Varying a nanobody against ribosomal protein uL22

The starting design is a 114-residue nanobody modelled against the large ribosomal subunit protein uL22 from the Parcubacteria group. Every structure and outcome here is computed, not measured. Residues are numbered sequentially along each chain, not by an antibody scheme.

Target: MKAILNNYRQAPRKVRLAADFLRGQMVVDAEAQLDALTKKASPILKKLLASAVANAVHNNKVEKAKLFIKEIAVDKGLVMKRFFPGAHGRAYPLRRKNSHIKLVLGVKE

Starting design: QVQLQESGGGLVQAGGSLRLSCAASGSVTRIDQGGWYRQAPGKQREFVAISKGDETLYAGSVKGRFTISRDNAKNTVYLQMNSLEPEDTAVYYCNVQIEGTQYWGQGTQVTVSA

Structure prediction before any mutation:
């Protein structure tokens, strides 16, 4: 019962600010918290949660009220260095941090 | 081991105010996140307010009326409830996260009479 998003274009630290509110929460609470949370990552986390819930309900036949967020991990994505060719100037690397987000649901008895 | 002591609940008239307190004791290093949840009779538990770092988050039904705060020196989380309405009647639960572990209080009854 999981959902993954790779290469989301926001720095991991900023995504973690939103994700940290959700860890360990029951799914119904997390949905309300994401609606109230005004962070840039909130809409994508809401979609990711909806995907994981749909998988759990449809494929594992688990009642939504028993689902909780067992794990939400935000890892650094691959950083690509690009060098801009110039005459005699020093090449300046452009670094862009993306995020890999993994959400895993558990079942409360 | 961490224990939570909730206080401040009770009976109040509509329009009144209450302040809930949730004091953590035991092996408390630092409260990373504090929050309040409530469960009205016949309803599912719902989130009310959460404080993490410098950020606060409120359910739409309480925004502007309730204020969450923390006193890290006392390891205590507060919920100031103003302009109370009968619909706020519920058992209120404190939740704190310490070193990645969540702890729940036993609940305190808040009753708002018309």
């Amino acid at each position: 019962m999981k959902a993954i998003l790779n290469n989301y274009r926001q720095a991991p630290r900023k995504v973690r600010l939103a994700a940290d509110f959700l860890r360990g929460q029951m799914v119904v609470d997390a949905e309300a918290q994401l609606d109230a949370l005004t962070k840039k990552a909130s809409p994508i986390l809401k979609k990711l949660l909806a995907s994981a819930v749909a998988n759990a309900v449809h494929n594992n036949k688990v009642e939504k009220a028993k689902l909780f967020i067992k794990e939400i991990a935000v890892d650094k994505g691959l950083v690509m260095k690009r060098f801009f060719p110039g005459a005699h100037g020093r090449a300046y690397p452009l670094r862009r941090k993306n995020s890999h987000i993994k959400l895993v649901l558990g079942v409360k008895e | 081991q961490v224990q939570l002591q909730e206080s401040g609940g009770g009976l109040v008239q509509a329009g009144g105010s209450l302040r809930l307190s949730c004091a953590a004791s035991g092996s408390v290093t630092r409260i990373d996140q504090g929050g309040w949840y409530r469960q009205a009779p016949g309803k599912q538990r719902e989130f009310v307010a959460i404080s993490k770092g410098d950020e606060t988050l409120y359910a739409g039904s309480v925004k502007g009326r309730f204020t969450i705060s923390r006193d890290n020196a006392k390891n205590t989380v507060y919920l100031q409830m103003n302009s109370l309405e009968p619909e706020d009647t519920a058992v209120y639960y404190c939740n704190v996260q310490i070193e990645g572990t969540q702890y729940w209080g036993q609940g305190t009854q808040v009753t708002v009479s018309a």

The nanobody sits on two target helices and their adjoining loops. Its CDR2 residues I50, K52, E55 and L57 gather around target F21, and E55 forms a salt bridge with target K39. From the framework, Y37 hydrogen-bonds to target Q25 and Q33, R45 pairs with target D29, and F47 rests on target A32, Q33 and A36. Each variant is built on the working design, the best so far, and compared with it. Mutations always refer to the nanobody.

I'd call Q97M/E99R neutral for predicted binding. Neither CDR3 residue has a steady target contact beforehand. Afterward M97 only grazes target R23 and R99 still finds no partner, which may be why even a charge reversal passes unnoticed.

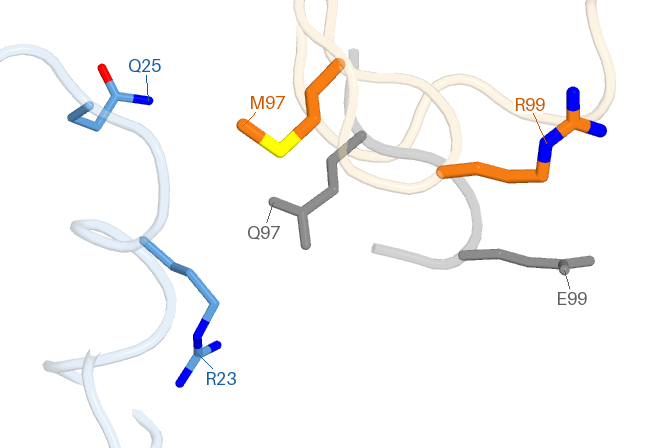
Q97M/E99R near target R23 and Q25, with old side chains gray, new ones orange and target residues blue. These views use one predicted model apiece and draw its polar contacts as dashes; only those that persist from model to model count as bonds in the text.

Computationally, D32E/K52F binds less well than the working design. D32 in CDR1 has no steady contact, whereas K52 lies against target D20 and F21. The variant cannot be placed reliably, so its contacts are unknown, but losing a positive charge beside an aspartate is a plausible cost.

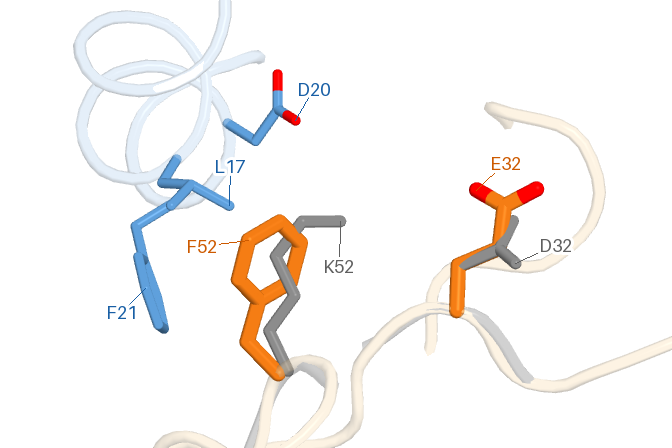
D32E/K52F overlaid on the earlier pose, with target L17, D20 and F21.

With S51G/L57M, predicted affinity improves. The pose shifts, and G51 now brushes target F21. L57 lay against target F21, Q33, A36 and L37; M57 keeps F21 and L37 and trades the others for A18 and K39. Nanobody F47 also gains target L37, and Y37 bonds to the backbone of target D29, although K52 leaves target D20 and nears the like-charged R23. Flexible methionine may suit this largely hydrophobic patch, but the two mutations share the credit. Both enter the working design.

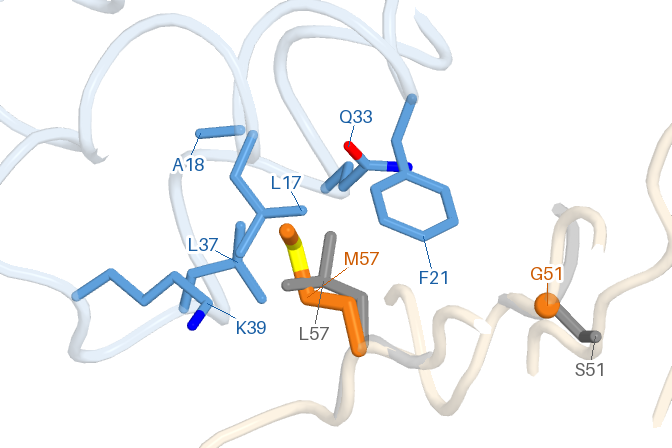
S51G/L57M with the old binder overlaid on the new pose, beside target L17, A18, F21, Q33, L37 and K39.

T56P/A59H is a heavy loser for predicted binding, and no dependable pose emerges. In the working design, T56 skims target F21 and A59 sits against target A36. Histidine may be too large for that spot, or proline may distort CDR2.

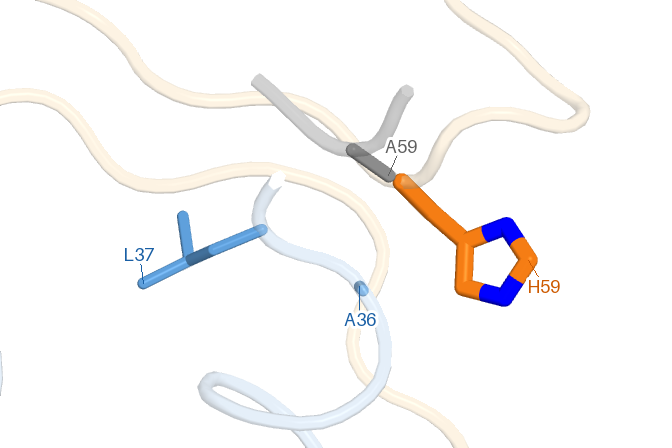
A59H beside target A36 and L37.

In the model, T56S/Y58W binds comparably to the working design. Before and after, position 56 only skims target F21 and position 58 only skims target L37. Nanobody Q102 gains contact with target G24, to no clear benefit. A larger ring seems to add little at the edge of the interface.

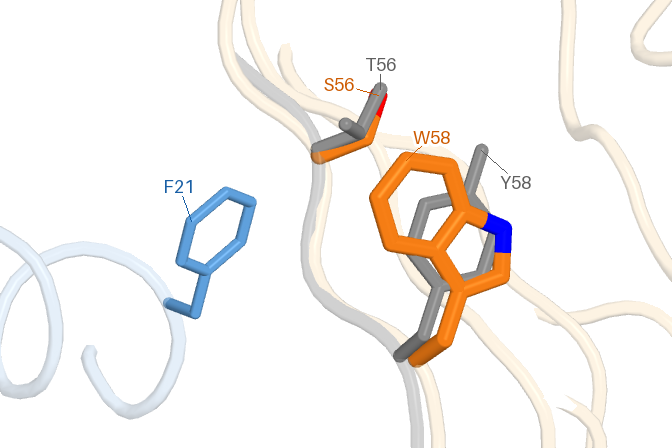
T56S/Y58W near target F21.

Predicted affinity falls with Q33Y/E55Y. Nanobody Q33, in CDR1, lightly touches target D20, F21 and Q25, while E55 now rests on target L17 and F21. The variant has no trustworthy pose, so crowding by either new ring is only a guess.

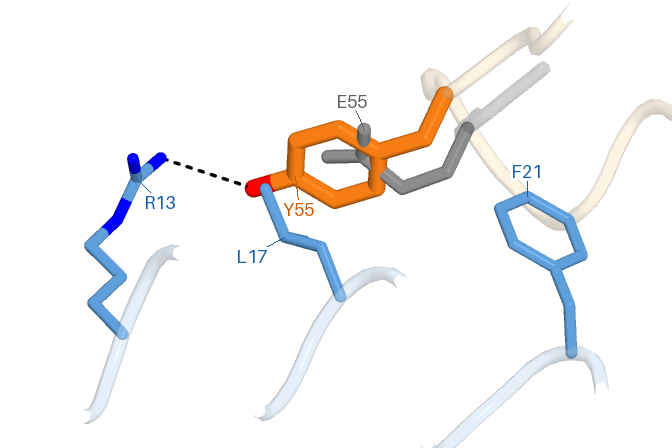
E55Y beside target R13, L17 and F21.

I'd rate G51S/Y58F as neutral for predicted binding. S51 grazes target F21 as glycine does, and F58 makes only glancing contact with target L37 and now A36. That serine can return without evident cost hints that L57M mattered more in the earlier gain.

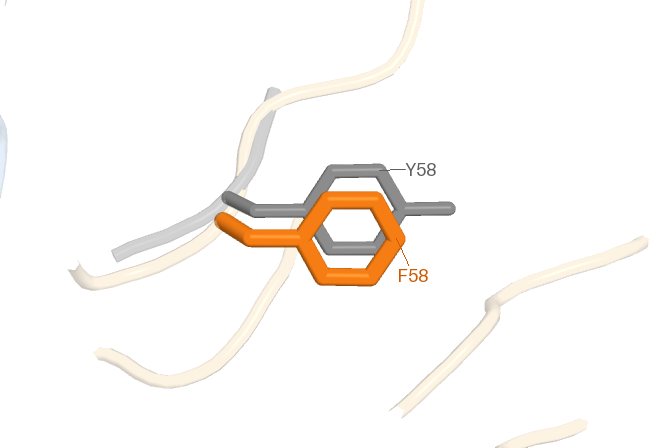
Y58F, with no target residue close enough to be drawn.

The nanobody carrying Q33E/K52Q is computed to bind far less well and has no settled pose. Removing the lysine should ease repulsion from target R23, but it also replaces a residue resting on target F21. Together the mutations make the surface near target D20 more negative, which may outweigh any relief.

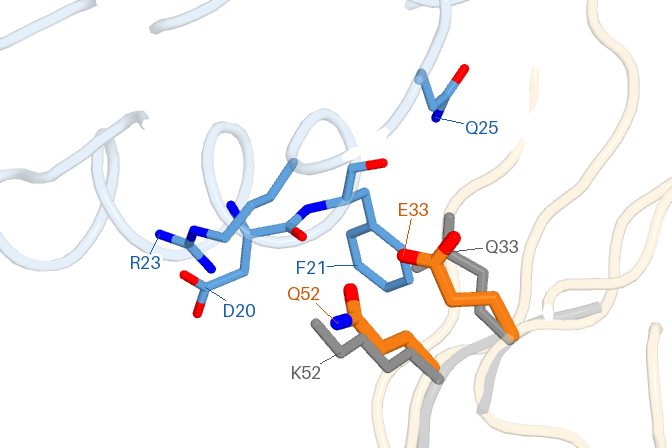
Q33E/K52Q overlaid on the earlier pose, with target D20, F21, R23 and Q25.

Predicted affinity drops sharply with Q33I/K52F, again without a reliable pose. Two polar residues near target F21 become hydrophobic, but F21 has charged and polar neighbours in D20, R23 and Q25, which may make such a swap a poor match.

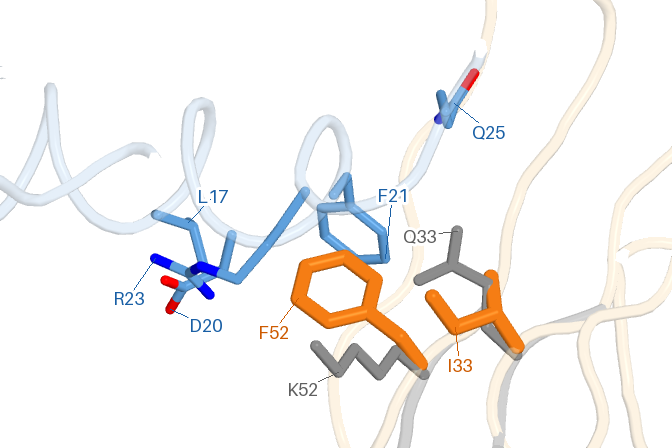
Q33I/K52F overlaid on the earlier pose, with target L17, D20, F21, R23 and Q25.

I'd call E55F/Q102L a big loser for predicted binding. E55 lies on target L17 and F21, and Q102 in CDR3 brushes target G24 and Q25. No new contacts can be read with confidence, but this is the second setback involving a ring at 55.

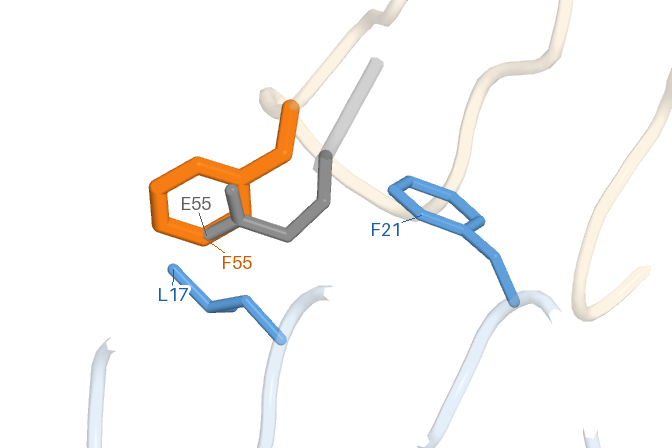
E55F beside target L17 and F21.

Computationally, Q33I/G51S compares unfavorably with the working design, and its placement is uncertain. Both original residues touch the target only lightly. Since G51S was tolerated earlier, suspicion falls on isoleucine, whose branch close to the backbone may fit poorly at 33.

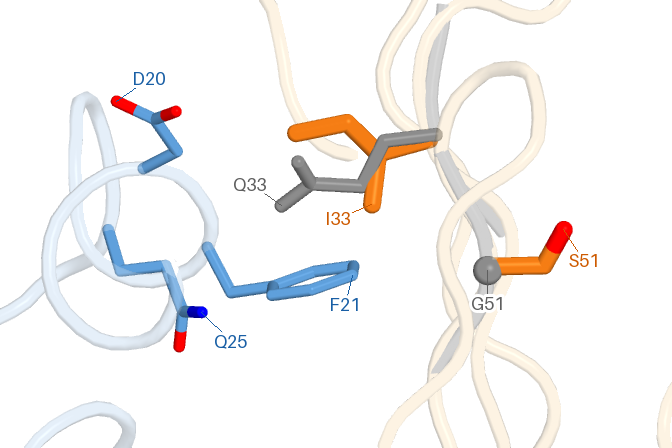
Q33I/G51S overlaid on the earlier pose, with target D20, F21 and Q25.

Predicted affinity rises with I50A/E55R. The smaller A50 still contacts target F21, and nanobody Q33 now presses against that ring too. R55 keeps the contacts with target L17 and F21 and adds a salt bridge to target D20. Arginine seems well suited here, with a long stem for packing and a positive tip for the aspartate, though its effect is not isolated. Both mutations are carried forward.

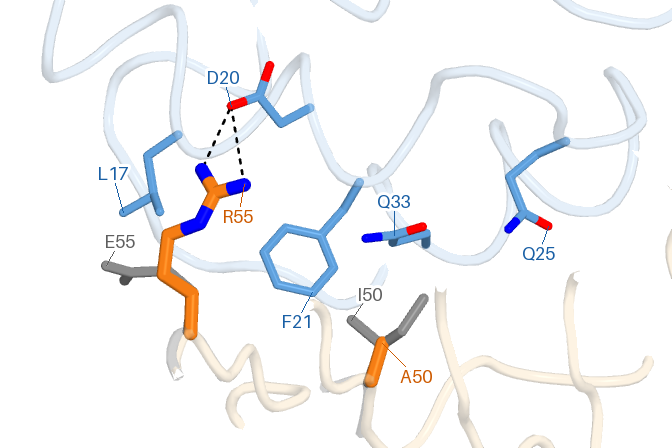
I50A/E55R beside target L17, D20, F21, Q25 and Q33.

Q33L/Y58G comes out neutral for predicted binding. L33 stays against target F21 but gives up the glutamine's hydrogen bond to its backbone, while G58 remains marginal to target L37. Nanobody K63 also loses an unfavorable approach to target K39. Neither that hydrogen bond nor the ring at 58 appears essential.

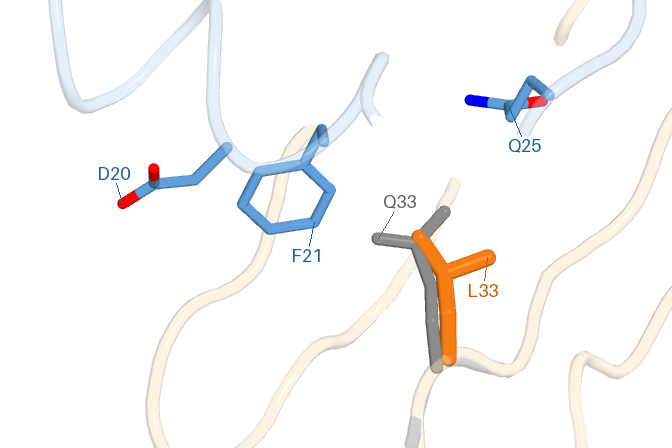
Q33L beside target D20, F21 and Q25.

In the model, R55Y/M57F binds far less well than the working design. Y55 keeps target L17 and F21 and hydrogen-bonds to target R13, but the salt bridge to D20 is gone. F57 keeps target F21, L37 and K39 while losing L17 and A18. Nanobody K52 and Q102 also lose their bonds to the target backbone. The rigid rings seem to fit less well than the flexible chains they replace.

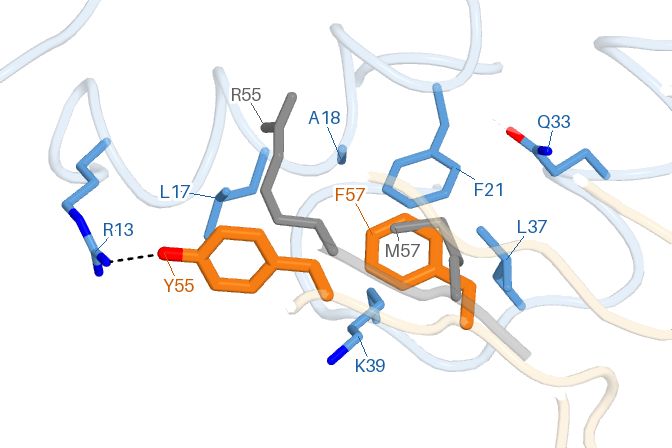
R55Y/M57F beside target R13, L17, A18, F21, Q33, L37 and K39.

Predicted affinity is greatly diminished by Q33D/T56L. D33 loses both the packing and the hydrogen bond at target F21, whereas L56 skims that residue much as threonine does. Nanobody Q97 and Q102 lose their bonds to the backbone of target R23 and G24. A short acid near target D20 is the likelier culprit.

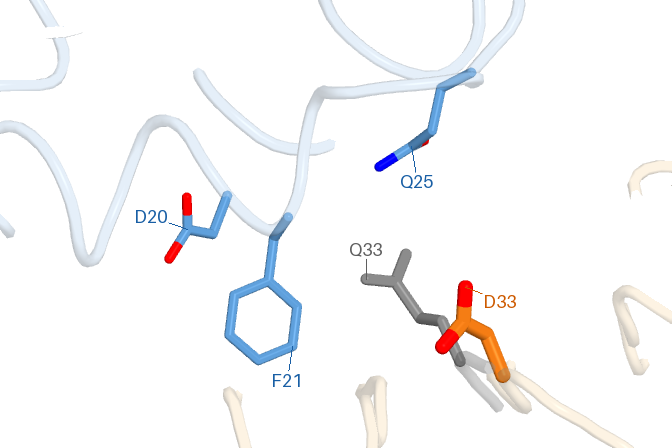
Q33D beside target D20, F21 and Q25.

I'd count K52L/N95D a heavy loser for predicted binding. L52 touches target D20 and F21 but cannot make the hydrogen bond that lysine now gives to the D20 backbone. In CDR3, D95 loses the asparagine's light contact with target Q25. The pose shifts, and Q102 loses its bond to target G24. The lysine may be worth more than its repulsion from target R23 costs.

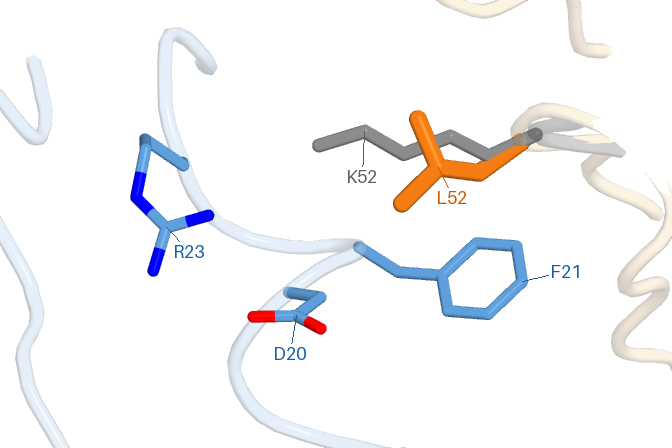
K52L beside target D20, F21 and R23.

Computationally, A50P/N95D binds much worse and yields no credible pose. Proline replaces an alanine touching target F21 and could disrupt its strand. N95D recurs from the previous variant, so an acid near target Q25 may also contribute.

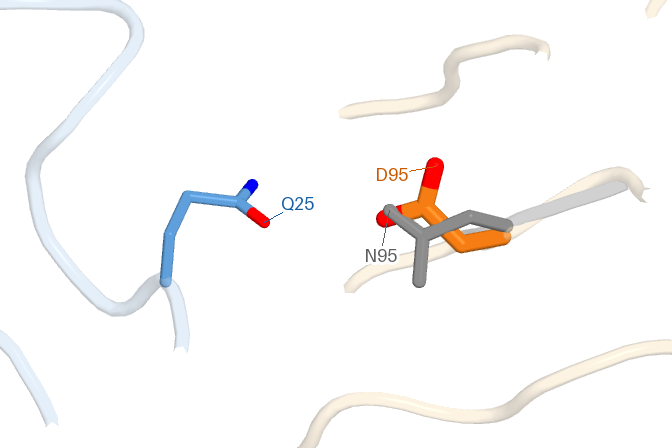
N95D overlaid on the earlier pose, with target Q25.

With M57L/Q97L, predicted affinity improves. The restored L57 keeps target F21, L37 and K39, giving up L17 and A18 for target Q33. L97 replaces a hydrogen bond to the backbone of target R23 with packing against G24, and nanobody Q102 moves its hydrogen bond from target G24 to Q25. Glycine has no side chain, which may let leucine lie close against the loop, though either mutation could be responsible. Both join the working design.

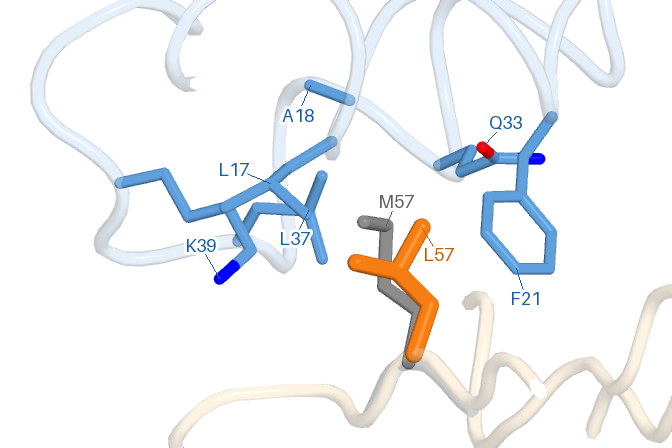
M57L beside target L17, A18, F21, Q33, L37 and K39.

I'd call Q33L/A50I neutral for predicted binding. Both positions stay against target F21, and L33 trades its backbone hydrogen bond for contact with target Q25. Nanobody Y37 gains a bond to Q25 as Q102 loses one, and L57 loses target Q33. These exchanges appear to cancel.

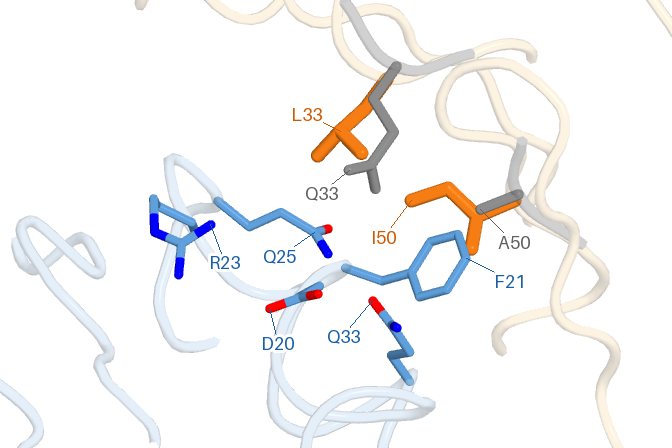
Q33L/A50I beside target D20, F21, R23, Q25 and Q33.

The best design overall therefore carries I50A/S51G/E55R/Q97L, with position 57 back at leucine. It is predicted to bind far better than the start, with moderate confidence in the modelled interface.

Final design: QVQLQESGGGLVQAGGSLRLSCAASGSVTRIDQGGWYRQAPGKQREFVAAGKGDRTLYAGSVKGRFTISRDNAKNTVYLQMNSLEPEDTAVYYCNVLIEGTQYWGQGTQVTVSA

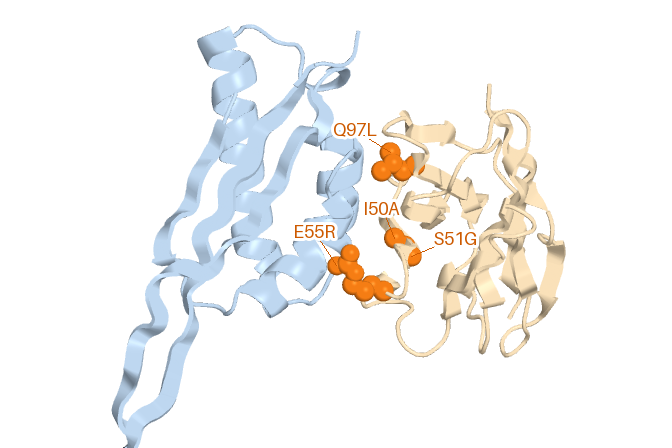
The final complex, with the target pale blue, the nanobody pale orange and side chains that differ from the start as orange spheres.

The predictions favor a binder that surrounds target F21 while meeting the charge of its neighbour D20. On the nanobody, that means glutamine or leucine at 33, alanine or isoleucine at 50, lysine at 52, arginine at 55, and leucine or methionine at 57. Leucine at 97 and glutamine at 102 cover target G24 and Q25, and the small A59 sits on target A36. Framework residues, never varied here, complete the interface: Y37, R45 and W104 meet target D29, and F47 lies on target Q33, A36 and L37. Position 58 is permissive.

The predictions disfavor replacing K52, aromatic rings at 55 or 57, acids at 33 or 95, isoleucine or tyrosine at 33, and proline at 50 or 56. Because every variant changes two residues, each of these warnings is an inference, firmest for positions 52 and 55, where it recurs with several different partners.